# Mutational analysis of a minibinder against a bacterial DUF4926 protein

## The starting design

The starting design is a 72-residue minibinder modelled against a bacterial DUF4926 domain-containing protein.

Target sequence: MNFTLYSDVILLRDLAEDNVYAGDIGTVVEQHDVPGIETGYSVEFFDMLGNTVAIVTLPMSCFRLPTCADRPAVRLMANIA

Starting binder sequence: GSEFVLIQSDKAQRRSREELEKLAEKYGLDVEEILSRPDLYLFAAYIIDAAAQGDDEQVDKYEKAFVEYVRQ

All structures and effects on binding are estimates from structure prediction, not measurements.

The binder sits mainly on its third helix. There, D39, L42 and F43 cover target H32, V34 and I37. Binder Y46 lies against target I37, E38, L58 and P59 and hydrogen-bonds to the backbone of target E38 and G40, while binder D49 and Q53 meet target R13. From helix 4, Y62 and Y69 reach target I37 and V34. The binder's N-terminal loop places L6 on target H32 and Q8 on target I55, and R15 in helix 1 forms a salt bridge with target E17.

Each mutant is made from, and compared with, the working design, meaning the best so far. All mutations are in the binder.

## R15Y and L42K

The R15Y/L42K mutant is a poorer predicted binder. It has no reliable pose, so its contacts are unknown. Tyrosine cannot keep the salt bridge with target E17, and lysine brings charge to where leucine covered target H32 and V34. Either could be responsible.

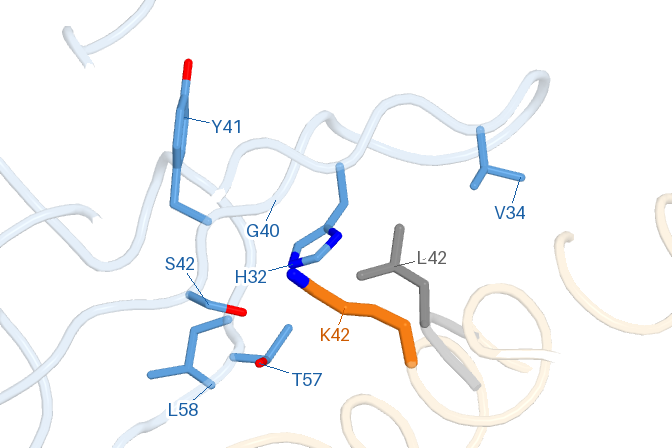
L42K is overlaid on the earlier pose near target H32, V34 and T57, with the old side chain gray, the new one orange and target residues blue. Each close-up shows one of several predicted models, with close polar atoms joined by dashes; the text counts only contacts that most of the models share.

## L42V and F43R

With L42V and F43R, predicted binding is weaker, and the model cannot place the binder confidently. Valine shortens the reach toward target H32 and V34, while arginine replaces a ring resting on target V34 and I37. Both plausibly reduce nonpolar cover on this patch.

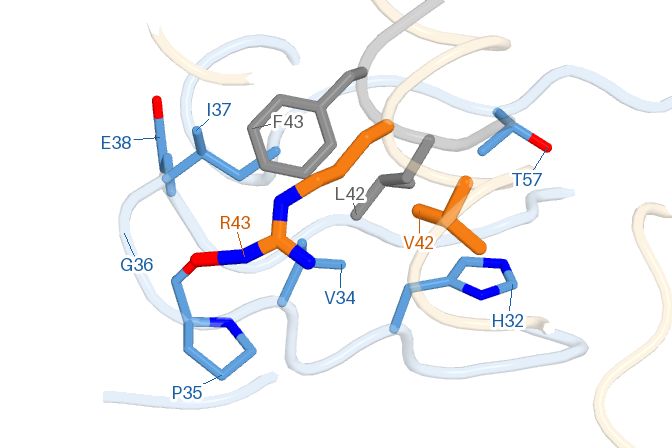
L42V and F43R are shown with target H32, V34 and I37.

## L42F and A45L

The L42F/A45L mutant ranks lower and lacks a dependable pose. Both mutations add hydrophobic bulk to helix 3, where A45 only grazed target T57. Crowding is a possible cause.

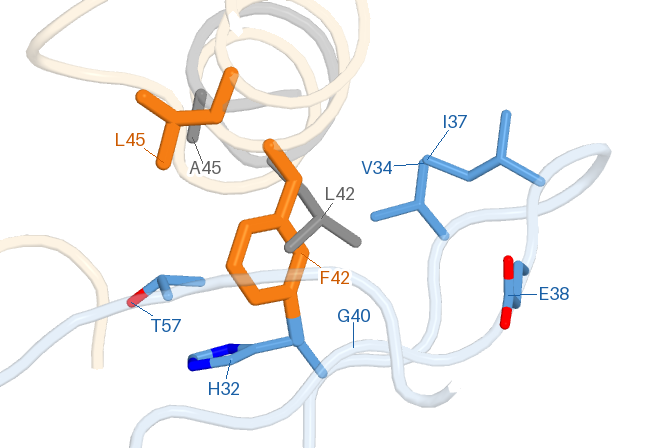
L42F and A45L are shown with target H32, V34 and T57.

## F4Y and Y46F

Combining F4Y with Y46F gives a much better predicted binder, which becomes the working design. Loop position 4 makes no consistent contact before or after. Binder F46 gives up the hydroxyl and its backbone hydrogen bonds, but keeps the packing on target I37, E38, L58 and P59 and adds packing on target G40.

Elsewhere, the backbone of binder I7 gains a hydrogen bond to target S42, binder S9 bonds to the backbone of target I55, and binder A45 settles onto target T57. A plain ring may seat better in this largely nonpolar site, although neither mutation is tested alone.

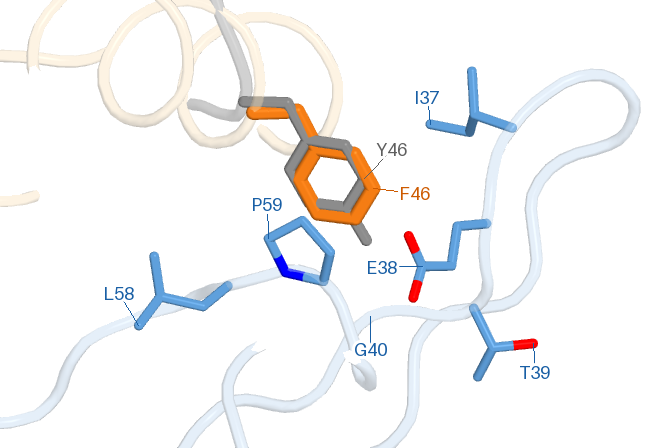
Y46F is shown among target I37, E38, G40, L58 and P59.

## A12L and F46M

The modelled interface deteriorates sharply with A12L and F46M, leaving no trustworthy pose. Leucine enlarges a helix 1 residue that just brushed target D18 and I55. Flexible methionine may also fill the space between target I37 and L58 less well than a flat ring.

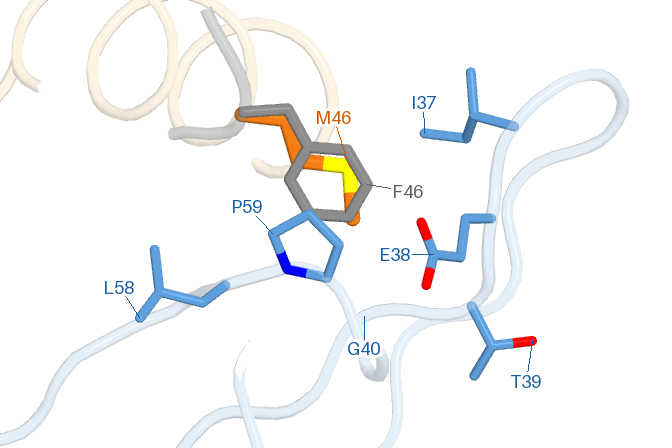
F46M is shown with target I37, L58 and P59.

## L42Y and F46Y

The L42Y/F46Y mutant is far inferior by the score, and its placement is uncertain. It restores the original tyrosine at 46 and puts a bulky, polar-tipped ring where leucine packed on target H32, V34 and I37. The loss fits a preference for phenylalanine at 46, but L42Y could also explain it.

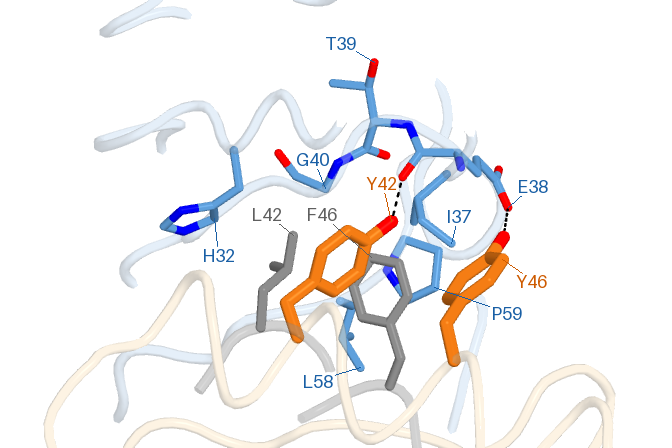
L42Y and F46Y are shown with target H32, I37, G40 and L58.

## F46H and Y69L

F46H with Y69L ranks much lower and yields no credible pose. Histidine offers a smaller, more polar ring to target I37, L58 and P59, and leucine replaces the helix 4 ring on target V34. Both may weaken hydrophobic packing.

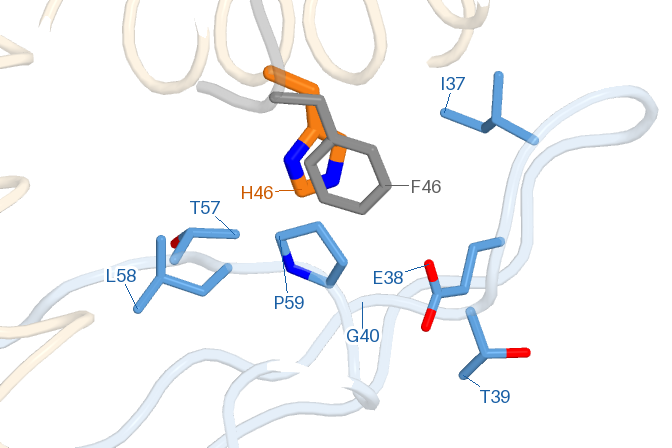
F46H is overlaid on the earlier pose beside target I37, L58 and P59.

## V5H and S9F

Predicted binding is weaker with V5H and S9F. Like the valine, binder H5 only skims target E30. Binder S9 hydrogen-bonded to the backbone of target I55, whereas F9 has no lasting contact. The pose shifts, and binder L6 and I7 lose their links to target H32 and S42. New packing, including binder Y4 on target V29, apparently fails to compensate for the disturbed loop.

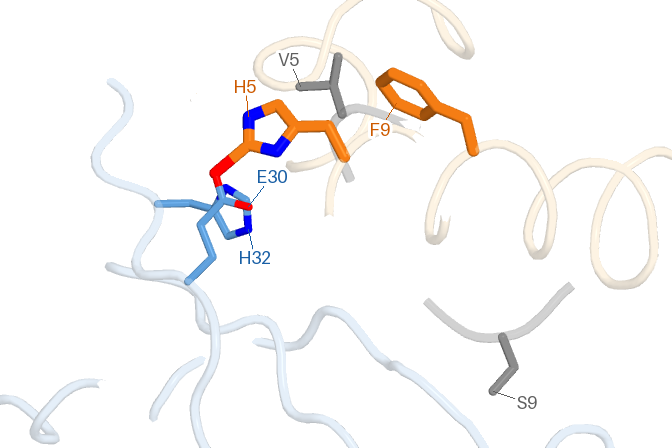
V5H and S9F are shown with target E30 and H32, with the old binder overlaid on the new pose.

## L42M and Y62N

The L42M/Y62N mutant is a far poorer predicted binder, with no settled pose. Methionine stays nonpolar but changes the shape presented to target H32, V34 and I37. Small, polar asparagine probably cannot replace the tyrosine's packing on target I37.

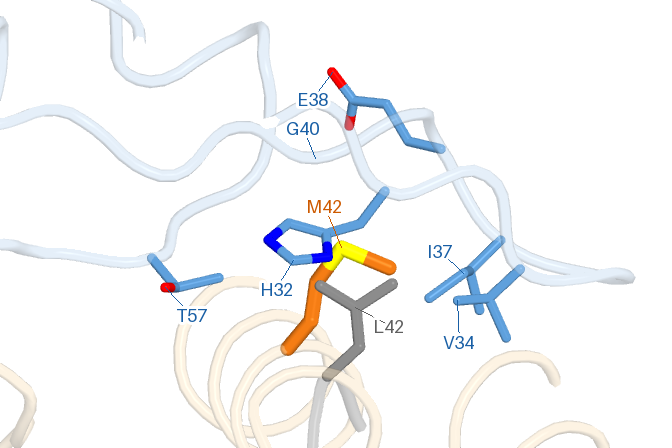
L42M is shown with target H32, V34 and I37.

## I7L and Y69H

With I7L and Y69H, the modelled interface deteriorates greatly. Binder I7 packed on target E30 and I55 and hydrogen-bonded through its backbone to target E30 and S42, but L7 holds no steady contact. Binder H69 grazes target P35 instead of packing on target V34. The pose moves and binder S9 loses its bonds to target I55, suggesting that both the loop and helix 4 lose their hold.

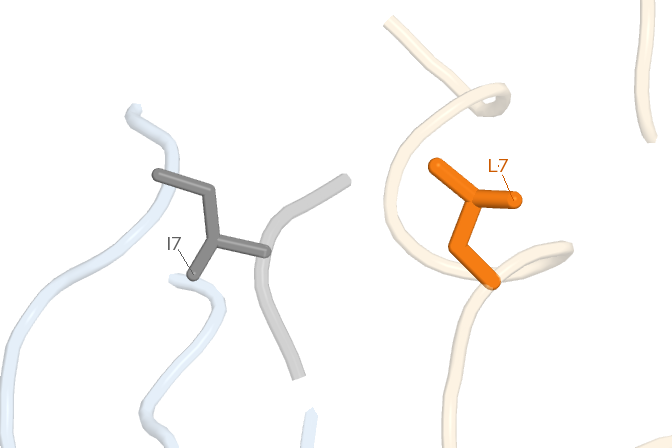
I7L is shown with the old binder overlaid on the new pose and no target residue close enough to draw.

## R15K and Q53K

The R15K/Q53K mutant ranks far lower, and no reliable pose emerges. Lysine keeps the charge at 15 but lacks the broad guanidinium group that paired with target E17 and D18. At 53, it puts a positive charge beside target R13, which may repel it.

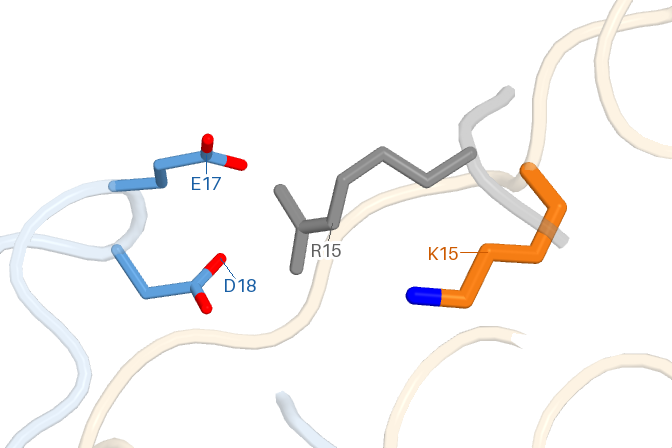
R15K is overlaid on the earlier pose beside target E17 and D18.

## I7V and A65V

Predicted binding is much weaker with I7V and A65V, and the binder's position is unresolved. Valine trims the side chain that lay on target E30 and I55. In helix 4, it enlarges an alanine at the edge of target G36 and I37, possibly crowding that loop. The contacts do not establish a cause.

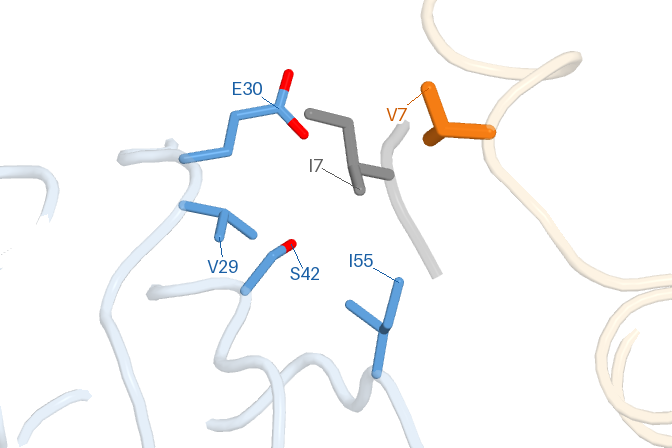
I7V is overlaid on the earlier pose near target E30, S42 and I55.

## L6K and F46L

The L6K/F46L mutant is markedly inferior by the score and has no convincing pose. Lysine puts charge where leucine packed on target H32 and T57. Leucine at 46 is hydrophobic but lacks the ring's broad face, which may matter for spanning target I37 to P59.

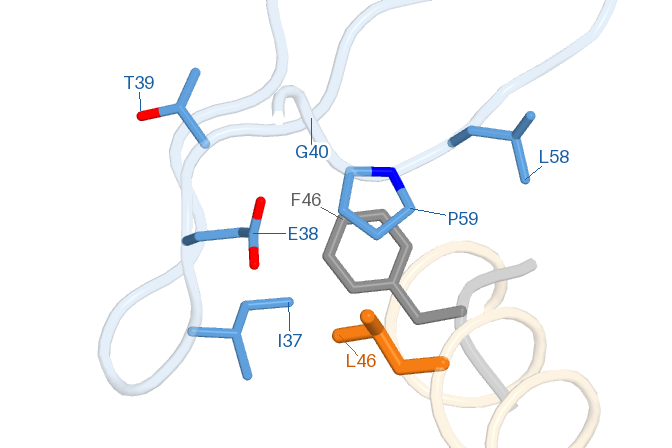
F46L is shown with target I37, G40, L58 and P59.

## S16K and Y41F

The modelled interface improves with S16K and Y41F, and both are carried forward. Neither original residue had a steady contact. Now K16 in helix 1 forms a salt bridge with target D18, and F41 in helix 3 packs on target T57.

The pose shifts, bringing binder A12 and R15 against target E17, while binder L6 leaves target H32 and binder I7 leaves target S42 and I55. Better charge matching and the new packing may together outweigh those losses.

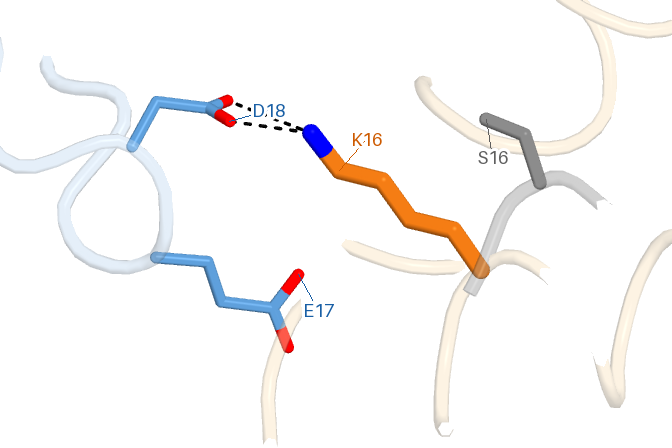
S16K is shown with target E17 and D18, with the old binder overlaid on the new pose.

## E3R and I7A

Adding E3R and I7A makes predicted binding much stronger, and this mutant becomes the working design. Binder E3 had no consistent contact, whereas R3 forms a salt bridge with target E30. Binder I7, which in the shifted pose rested on target I80, becomes an alanine that just brushes target D18.

Binder Y4 now hydrogen-bonds to target E30 and packs on target E30 and H32. The charge reversal, the smaller side chain or both may let the loop settle there. The earlier I7L and I7V mutants had different partner mutations and came before the pose shift, so they are not directly comparable.

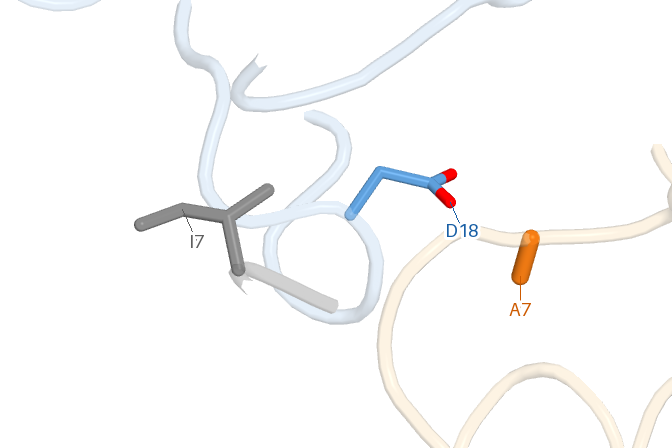
I7A is shown with target D18, with the old binder overlaid on the new pose.

## D39L and D49Q

D39L with D49Q gives a much poorer predicted binder. Binder L39 packs on target V34, as the aspartate did. Binder Q49 packs on target R13, L58 and C62 but cannot keep the salt bridge with target R13. The pose changes, and binder R3 loses its salt bridge with target E30. The added packing seems a poor exchange for these charge pairs.

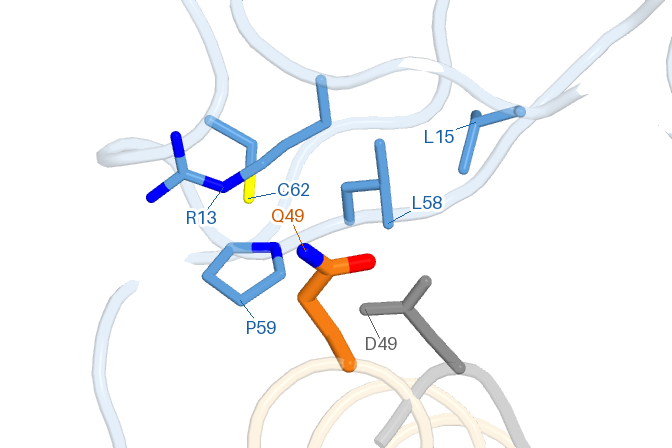
D49Q is shown with target R13, L58 and C62.

## R3Q and F46M

The R3Q/F46M mutant ranks far lower and cannot be placed with confidence. It removes both the charge that paired with target E30 and the ring between target I37 and L58. Either loss could account for the result.

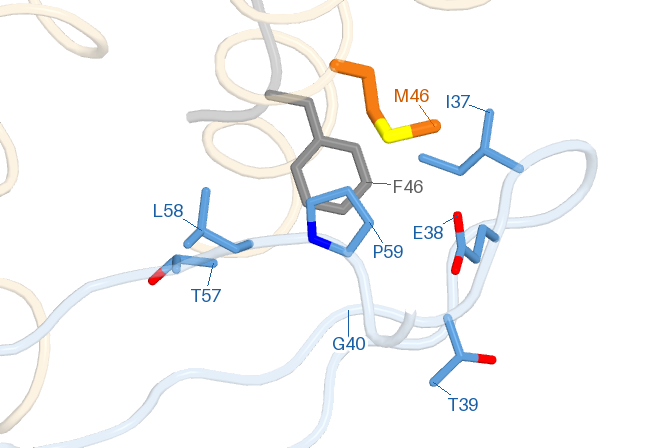
F46M is shown with target I37, T57, L58 and P59.

## R3Q and Q8N

The modelled interface deteriorates substantially with R3Q and Q8N. Binder Q3 makes no steady contact in place of the salt bridge with target E30. Binder Q8 packed on target V53 and A54, while the shorter N8 lies against target D18 and hydrogen-bonds to its backbone. The pose shifts, and binder Y4 loses its hydrogen bond to target E30 and its packing on target H32. This suggests that the loop loses its anchorage, though either mutation could be the cause.

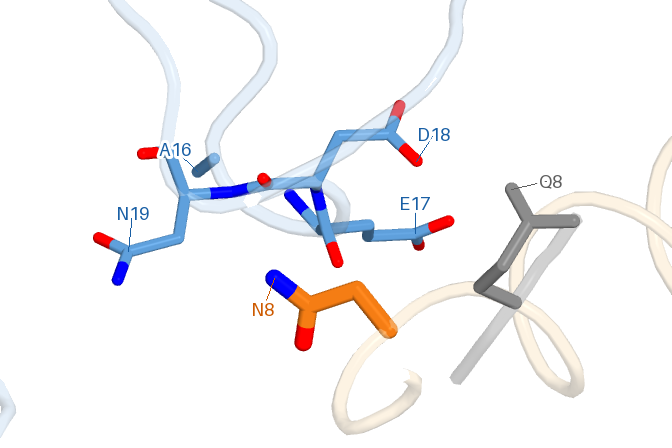
Q8N is shown with target E17, D18 and N19, with the old binder overlaid on the new pose.

## The final design

The best design carries E3R, F4Y, I7A, S16K, Y41F and Y46F. It ranks far above the start, and its interface is predicted with confidence.

Final binder sequence: GSRYVLAQSDKAQRRKREELEKLAEKYGLDVEEILSRPDLFLFAAFIIDAAAQGDDEQVDKYEKAFVEYVRQ

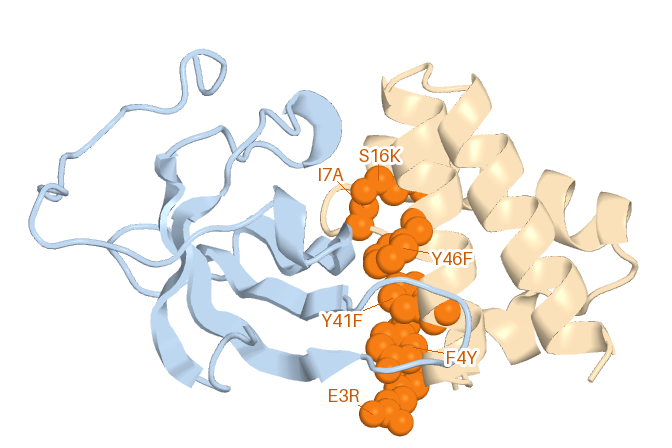
The final complex is shown with the target pale blue, the binder pale orange and side chains that differ from the start as orange spheres.

## What the predictions favor

Because mutations come in pairs, these preferences are inferences. At the centre, the predictions favor phenylalanine at binder position 46, against target I37, E38, G40, L58 and P59. Around it, binder L42, F43, Y62 and Y69 provide hydrophobic cover for target H32, V34 and I37, while binder F41 and a small A45 meet target T57.

At the rim, they favor complementary charges: binder R3 with target E30, binder R15 and K16 with target E17 and D18, binder D49 with target R13, and binder K61 with target E38. In the binder's N-terminal loop, Y4 suits target E30 and H32, Q8 reaches target V53 and A54, and alanine serves at position 7.

The changes to avoid are those found in lower-ranking mutants: replacing L42 or F46 even with other hydrophobic residues, removing the helix 4 tyrosines, enlarging the alanines at 12, 45 or 65, neutralizing R3 or D49, and placing positive charge beside target R13.